# Fitting a minibinder to a Micrarchaeota nucleotidyltransferase domain

How does a small protein cover a patch of leucine, isoleucine and methionine while accommodating the charged groups and exposed backbone around it? That was the problem posed by this largely helical site on a nucleotidyltransferase domain-containing protein from unclassified Candidatus Micrarchaeota. All structures, and the effects of every sequence change, were computed rather than measured.

The target sequence: MNYMVRLNELFGGASRLTVMDFFLANPTKKTYAAELIGMLKLSRKSIFDSLKSLNGNGFLLSTNVGRTIIYTLNRENPIVRHMKIIKSIADTVPSVAGLKGIANVFLYGSAARGEDDEESDVDLLVIAIGESRAQILAKMIKTTEKLKPIIFTPLEYAQLAKKDKALYERLETDKIRLV

The starting binder, 76 residues long: QTLIQKLIQLVRTNPELAEYAAKFFYYMFLGSGGGDEDEEEDDEEDEEEEEEYQELKQEVASNPIALKKFQELASQ

This is the structural model for those sequences.
């Protein structure tokens, strides 16, 4: 398929993105169409078509419970896992954008692996360039209580390889730069 | 702020992260195949989200890093 032609010729998908975002934010929730109609500002038809499309492409799983179809996020789908990671990046960058130039900020943990759920913390590795811990915390915008920064000086982070090798390796494996 | 708006913002402000918006757009778009339910929508709320979606498409198409990533994925 021609790259430019495919981008420019595509109609729709906005409703699919909105419905998918709901499931990415609620990865353990069992959901039926009537609930979404009450929560999302989309037409009834758009919601049903989006659910059918997302189920048909393997992003949602469905089961029948009586006459009702119950949808859940297909968390084992690697594409879904990548979409969760990208949503976490997009959701989190606004909270830490003010740290540009004063810290290096990375996502790690379950959110960085696309394995997070509704109860998971959003784990942030912060390596301060020169400002104090208090100054860094003051410049973060708390979009959720679940933001859990761990703040190191560069020396402290370098020493972590000896002081807590397991944590250091996990951070180095997981980390995704945000700032 | 919607996920669409957040992805637009990534493309505009974070060059190293713009490729994530392109990946997300690719997955929602090419991975799903072809349902086009928006042609039947006439709700004003659906229209606003469609405008955001078209803005995201334009941002991906006009950002060289995001467009290159989209083209790489689409060529596979």
């Amino acid at each position: 398929m021609n790259y430019m032609v495919r981008l420019n010729e595509l109609f729709g998908g906005a409703s699919r993105l909105t419905v998918m975002d709901f499931f990415l934010a609620n990865p353990t929730k069992k959901t039926y169409a009537a609930e979404l109609i009450g929560m999302l500002k989309l037409s009834r038809k758009s919601i049903f078509d989006s659910l059918k499309s997302l189920n048909g492409n393997g992003f949602l799983l469905s089961t029948n419970v009586g006459r009702t179809i119950i949808y859940t996020l297909n968390r084992e789908n690697p594409i879904v896992r990548h979409m969760k990671i990208i949503k976490s990046i997009a959701d989190t960058v606004p909270s830490v954008a003010g740290l540009k130039g004063i810290a290096n900020v990375f996502l790690y943990g379950s959110a960085a692996r696309g394995e997070d759920d509704e109860e998971s913390d959003v784990d942030l590795l912060v390596i301060a360039i020169g400002e104090s811990r208090a100054q860094i915390l003051a410049k973060m915008i708390k979009t959720t209580e679940k933001l859990k920064p761990i703040i190191f000086t560069p020396l402290e982070y370098a020493q972590l390889a000896k002081k807590d090798k397991a944590l250091y390796e996990r951070l180095e494996t997981d980390k995704i730069r945000l700032v | 702020q919607t996920l669409i708006q957040k992805l637009i913002q990534l493309v505009r402000t974070n060059p190293e992260l713009a490729e994530y918006a392109a990946k997300f757009f690719y997955y929602m778009f090419l991975g799903s195949g072809g349902g086009d339910e928006d042609e039947e929508e006439d709700d004003e709320e659906d229209e606003e989200e469609e405008e955001e979606y078209q803005e995201l498409k334009q941002e991906v198409a006009s950002n060289p890093i995001a467009l290159k990533k989209f083209q790489e994925l689409a060529s596979q």

In the starting model, the binder's second helix laid Tyr20, Phe24, Tyr27 and Met28 across a target surface including Leu17, Met83 and Ile86. Its first helix reached target Asp21 and Asp91, and its acidic third helix lay near target Thr18 and Leu42.

Each trial made replacements in the incumbent, the best design so far, and these were carried forward only if the prediction improved.

## Trial 1

With Gln9→Asn + Gln71→Glu engineered into the binder, the target was predicted to find it a tighter partner. Position 9, in helix 1, had no steady target contact with either side chain, while position 71, in helix 4, lost its packing against target Tyr3. The contacts did not explain the gain. Both replacements entered the incumbent.

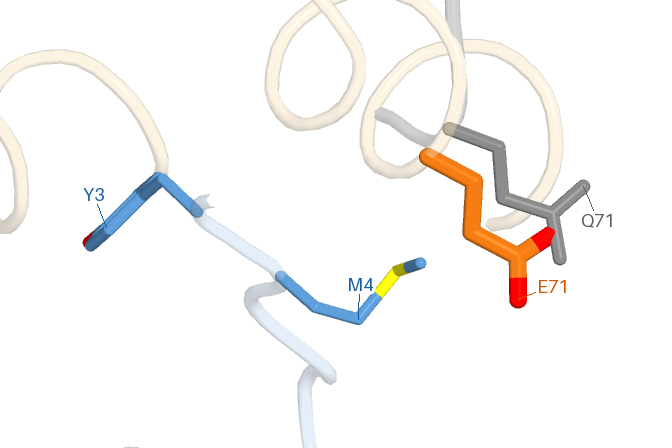
Gln71→Glu near target Tyr3 and Met4, with the old side chain gray, the new one orange and target residues blue. Each close-up shows one of several predicted models, with close polar atoms joined by dashes; a bond that most other predictions lack is treated as absent in the text.

## Trial 2

Met28→Pro + Lys57→Glu was expected to lower affinity sharply. Binder Met28 had rested against target Arg16, Leu17 and Met20, and binder Lys57 had hydrogen-bonded to the backbone of target Leu10. The variant could not be placed reliably. Proline, lacking an amide hydrogen, may have disrupted helix 2, but the charge reversal in helix 3 could also have contributed.

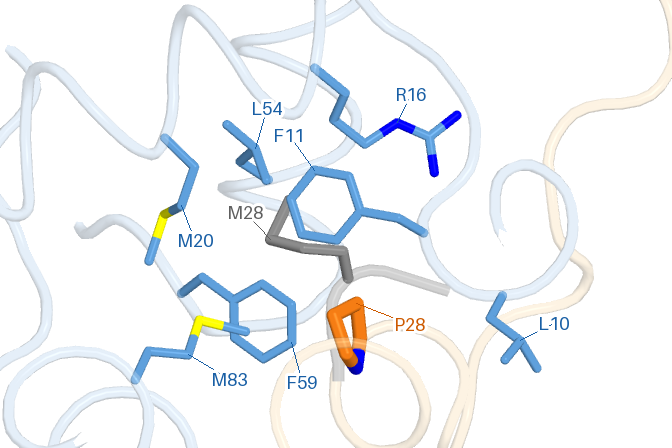
Met28→Pro among target Arg16, Met20, Phe59 and Met83.

## Trial 3

Basically, Lys6→Arg + Tyr53→Phe left predicted binding about where it was. In helix 1, arginine preserved the salt bridge to target Asp91. In helix 3, phenylalanine still lay against target Gly12, Gly13 and Ala14 but lost the hydrogen bond to Gly12's backbone, suggesting that the tyrosine hydroxyl added little.

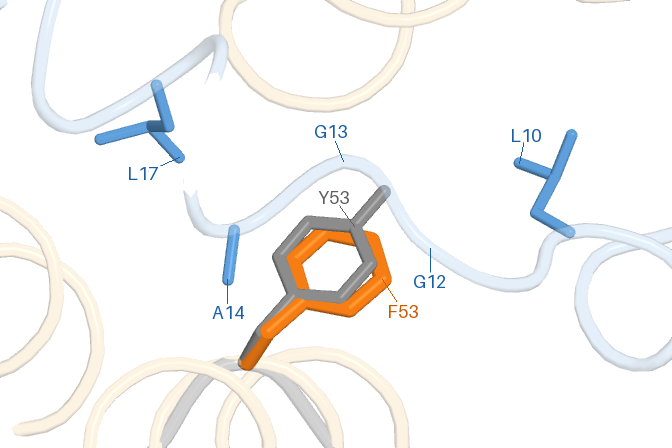
Tyr53→Phe beside target Gly12, Gly13, Ala14 and Leu17.

## Trial 4

A quick pass on Gly31→Pro + Ser32→Gln: the pair seemed binding-neutral in the model. Position 31 lost its glancing contact with target Asn57, and position 32 exchanged a hydrogen bond to target Arg16 for faint contacts. Proline was perhaps tolerated because it sat late in helix 2.

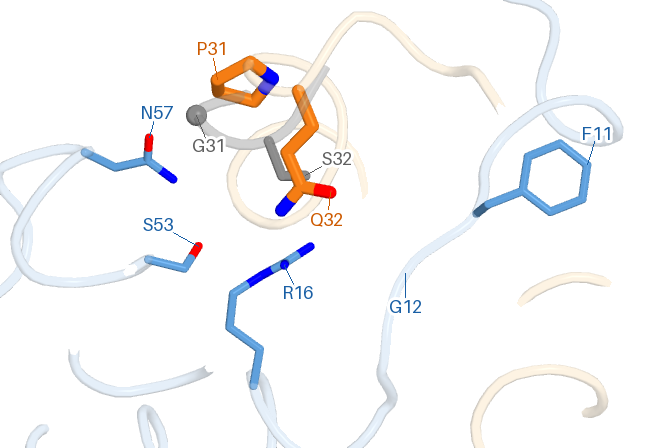
Gly31→Pro + Ser32→Gln near target Arg16, Ser53 and Asn57.

## Trial 5

Given Phe24→Trp + Asp43→Ser, the binder was predicted to be a looser partner. Tryptophan met the same target residues as phenylalanine, Leu17, Leu24, Met83 and Ile86, but binder Tyr27 lost its hydrogen bond to target His82. The larger ring may have shifted helix 2. Loop position 43 only grazed target Ser43 either way, although its lost charge could have mattered too.

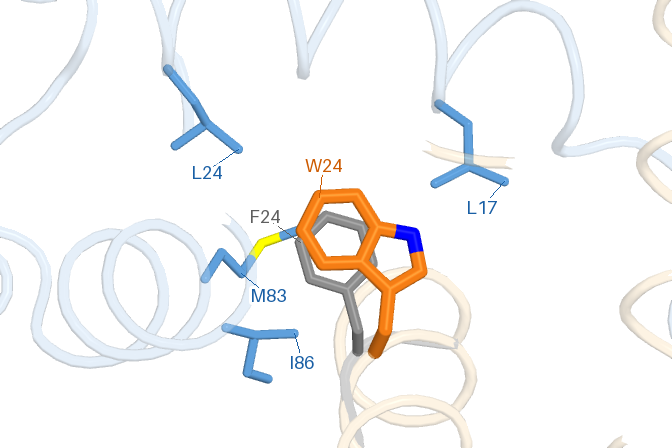
Phe24→Trp among target Leu17, Leu24, Met83 and Ile86.

## Trial 6

Leu3→Pro + Tyr20→Thr was expected to reduce affinity greatly. Binder Leu3 had touched target Leu17, Asp21 and Lys87, while binder Tyr20 had covered target Ile86 and Ile89. No trustworthy arrangement of the complex emerged. Proline may have disturbed the start of helix 1, and threonine was probably too short to stand in for an aromatic ring, but their effects were not separated.

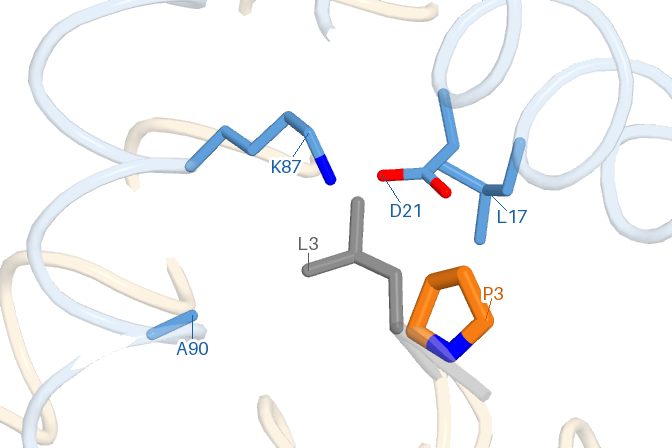
Leu3→Pro near target Leu17, Asp21, Lys87 and Ala90.

## Trial 7

In essence, Glu52→Leu + Tyr53→Ala + Val60→Ile pushed predicted binding upward. All three sat in helix 3. Position 52 made no lasting target contact, Ala53 retained only the contact with target Ala14, and Ile60 met target Leu7 as valine had. Leucine and alanine favor helices, so a steadier helix was one possible reason, though no single replacement could be credited. All three joined the incumbent.

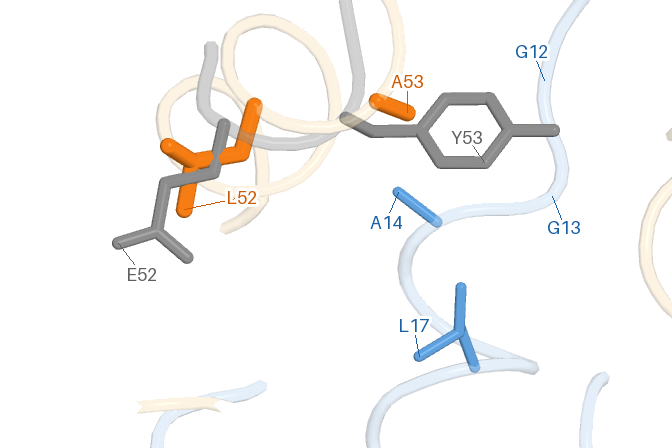
Glu52→Leu + Tyr53→Ala with target Gly12, Gly13, Ala14 and Leu17.

## Trial 8

A quick look at Lys23→Gln + Glu49→Ala: the pair seemed to help modelled binding. In helix 2, position 23 traded packing against target Ile86 for a hydrogen bond to target His82. In helix 3, alanine gave up glutamate's hydrogen bond to target Thr18 and only brushed the surface. The new amide contact may have helped, as may removing charges from beside nonpolar target residues. This variant became the incumbent.

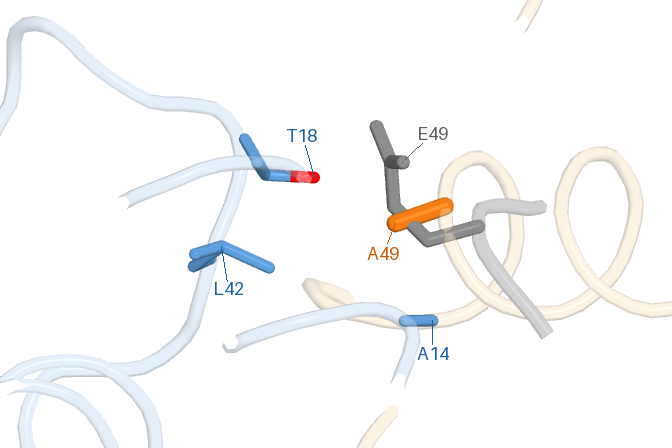
Glu49→Ala beside target Ala14, Thr18 and Leu42.

## Trial 9

With Ile4→Leu + Met28→Leu + Asp43→Glu built in, the target was predicted to find the binder a looser partner. Position 4 still touched target Leu17. Leu28 kept most of methionine's contacts but stopped packing against target Arg16, and Glu43 let go of target Ser43. Branched leucine may have fitted less well than flexible methionine, though the other replacements could have shared the cost.

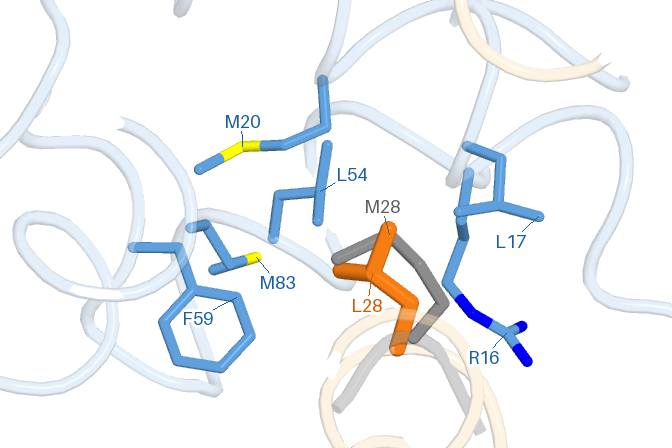
Met28→Leu among target Arg16, Leu17, Met20, Phe59 and Met83.

## Trial 10

Leu10→Ala + Glu48→Gln in the binder was expected to lower affinity steeply. Alanine, in helix 1, still reached target Val93 but offered less nonpolar surface. Glutamine, in helix 3, lost the salt bridge to target Lys41. Thinner packing, the missing charge pair or both could have accounted for the drop.

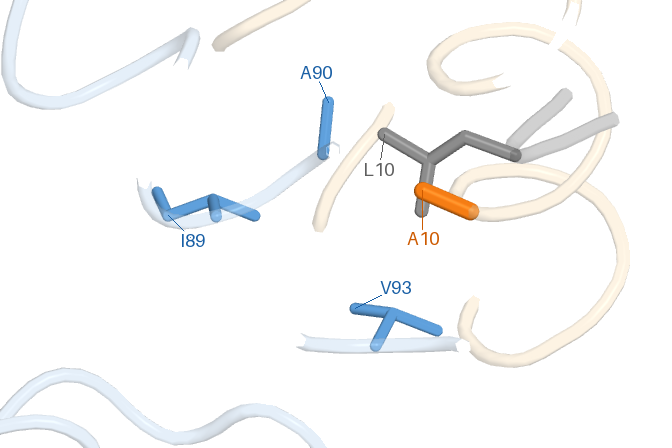
Binder Leu10→Ala beside target Ile89, Ala90 and Val93.

## Trial 11

Basically, Met28→Asp + Phe29→Tyr + Asp46→Glu pushed computed binding far downward. Asp28 gained a salt bridge to target Arg16 but abandoned target Met20, Phe59 and Met83. Placing a carboxylate in such greasy surroundings probably cost more than the bridge repaid. However, binder Tyr29 also lost target Gly12 and Gly13, and Glu46 lost a hydrogen bond to the backbone of target Ser43, so the cause was not isolated.

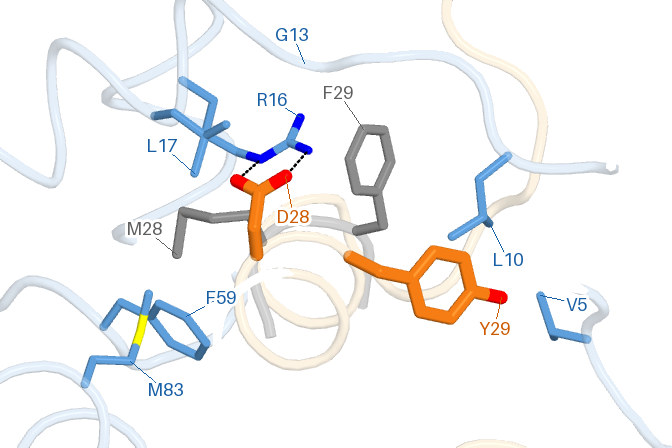
Met28→Asp + Phe29→Tyr with target Val5, Leu10, Arg16, Phe59 and Met83.

## Trial 12

A brief pass on Gly31→Val + Ser32→Asn: the pair seemed neutral for predicted binding. Valine reached target Phe59 while binder Met28 lost that contact, so one may simply have substituted for the other. Asparagine, like serine, only skimmed target Arg16.

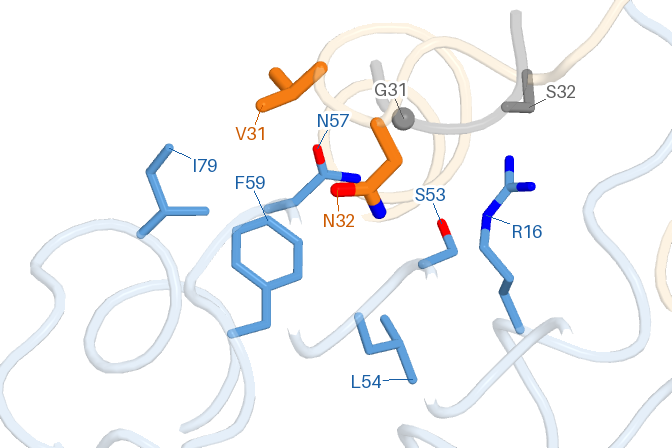
Gly31→Val + Ser32→Asn near target Arg16, Ser53, Asn57 and Phe59, with the old binder superimposed on the new pose.

## Trial 13

With Ser32→Tyr + Glu45→Gln installed, the binder was predicted to be an essentially unchanged partner. Tyrosine settled against target Arg16 without evident benefit. In helix 3, glutamine kept glutamate's packing against target Leu42 and Ser43, suggesting that this contact did not require a charge.

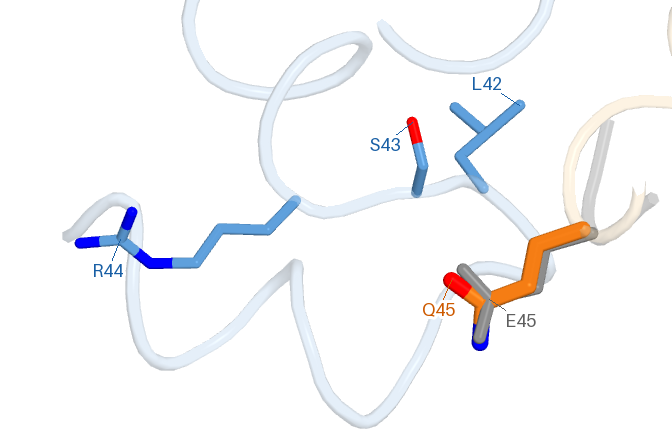
Glu45→Gln beside target Leu42, Ser43 and Arg44.

## Trial 14

Leu17→His + Asp46→Asn in the binder was expected to leave affinity roughly intact. Histidine, in helix 2, kept target Leu178, reached Ile89 and hydrogen-bonded to the backbone of target Arg177. Position 46 swapped hydrogen bonds with target Ser43 and Ser46 for one with Ser15. Gains and losses may have cancelled.

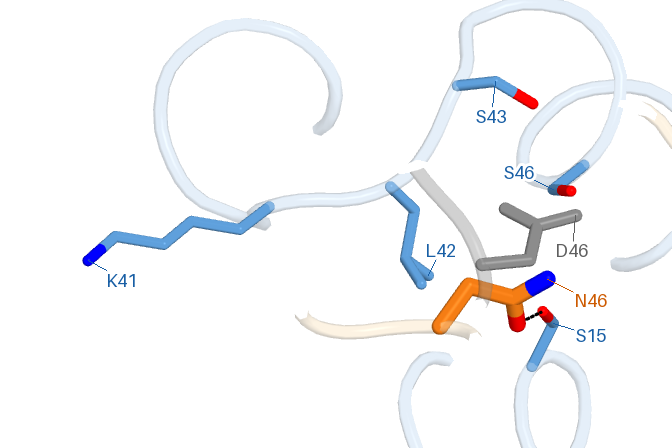
Asp46→Asn among target Ser15, Ser43 and Ser46.

## Trial 15

In short, Phe29→Lys + Gly31→Val moved predicted binding in neither direction. Position 29, in helix 2, left target Leu10, Gly12 and Gly13 for Val5 and Phe11. Binder Val31 nestled against a target patch including Leu54, Asn57 and Phe59, and its backbone hydrogen-bonded to Asn57. That packing may have offset the lost ring.

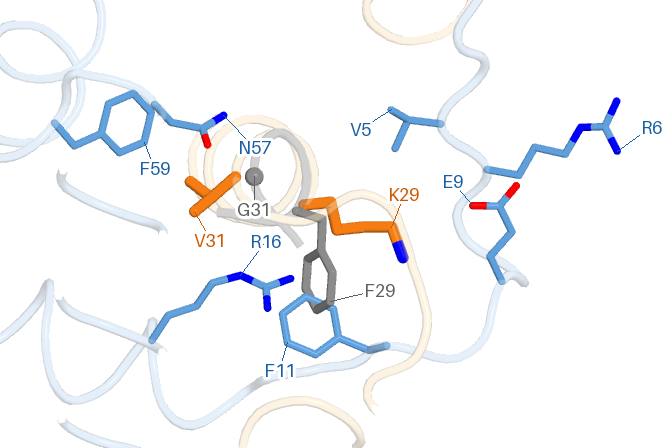
Phe29→Lys + Gly31→Val with target Val5, Phe11, Arg16, Asn57 and Phe59.

## Trial 16

A quick pass on Ile4→Tyr + Phe29→Ile: modelled binding seemed much the same. In helix 1, tyrosine retained target Leu17 and added a hydrogen bond to the backbone of target Ala14. Isoleucine held target Leu10 but lost Gly12 and Gly13. Both binder positions appeared to accept different shapes.

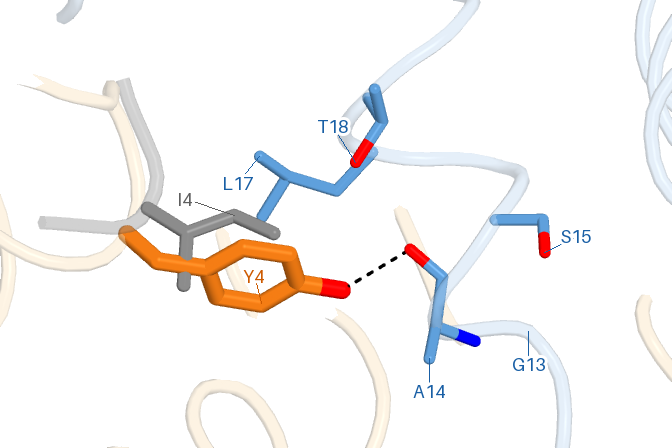
Ile4→Tyr beside target Ala14, Leu17 and Thr18.

## Trial 17

With Lys6→Tyr + Glu45→Ile + Ala49→Leu engineered in, the target was predicted to find the binder a looser partner. Tyrosine still touched target Asp91 but could not form the salt bridge. Binder Ile45 lost target Leu42 and Ser43, while Leu49 packed against target Thr18 and Leu42. The added nonpolar contact apparently did not repay those losses.

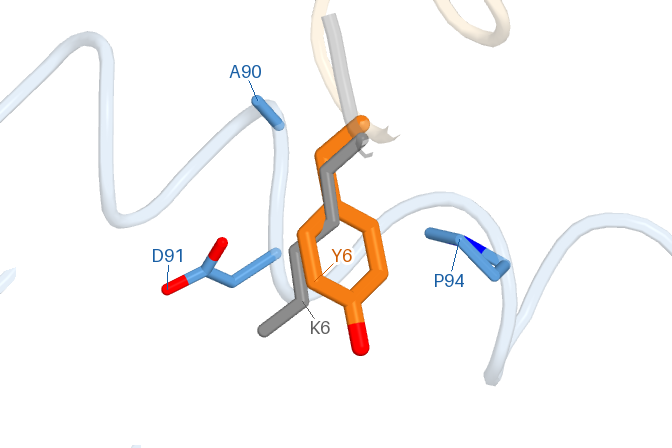
Lys6→Tyr beside target Ala90, Asp91 and Pro94.

## Trial 18

Tyr27→Met + Glu39→Thr was expected to leave affinity about unchanged. Methionine covered target Ile79, His82 and Met83 as tyrosine had, without the hydrogen bond to His82, suggesting that packing mattered more at this helix 2 position. Loop position 39 had no persistent target contact in either form.

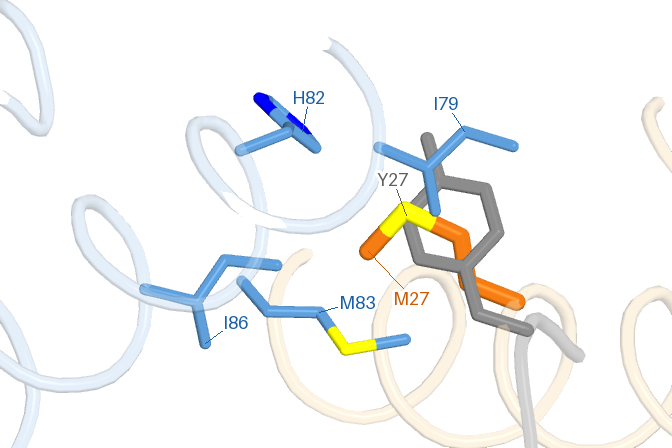
Tyr27→Met among target Ile79, His82, Met83 and Ile86.

## What the predictions favored

The best design overall came from trial 8 and carried Gln9→Asn + Lys23→Gln + Glu49→Ala + Glu52→Leu + Tyr53→Ala + Val60→Ile + Gln71→Glu. Its predicted binding was far better than that of the start, and its interface was modelled with confidence.

Its sequence: QTLIQKLINLVRTNPELAEYAAQFFYYMFLGSGGGDEDEEEDDEEDEEAEELAQELKQEIASNPIALKKFEELASQ

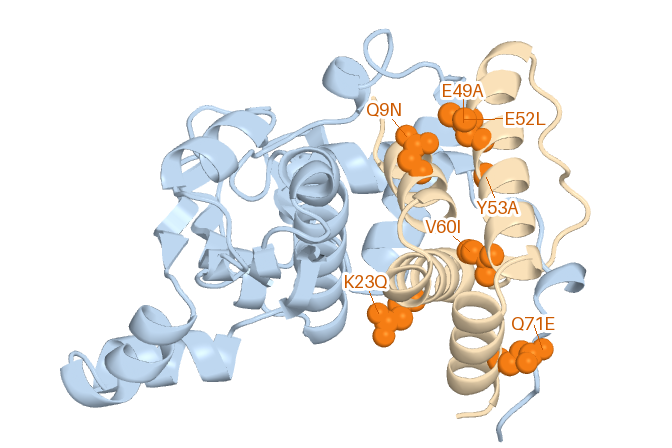
The whole final complex, with the target pale blue, the binder pale orange and side chains that differ from the start as orange spheres.

The predictions favored a nonpolar face on binder helix 2: Tyr20 over target Ile86 and Ile89, Phe24 against target Leu17, Leu24 and Met83, and flexible Met28 reaching target Met20 and Phe59. Position 27 accepted tyrosine or methionine, and positions 4, 29, 31 and 32 were permissive.

Around that face, they favored leucines at binder positions 3 and 10, a positive side chain at 6 for target Asp91, glutamate at 48 for target Lys41, and glutamine at 23 for target His82. Along helix 3, alanine sufficed at 49 and 53, while Lys57 and Ile60 met target Leu7.

Because replacements always came in groups, these individual preferences remained inferences. The changes to avoid were those found in the poorer variants: proline at 3 or 28, aspartate or leucine at 28, a bulkier ring at 24, smaller side chains at 10 or 20, charge reversal at 57, and loss of either flanking salt bridge.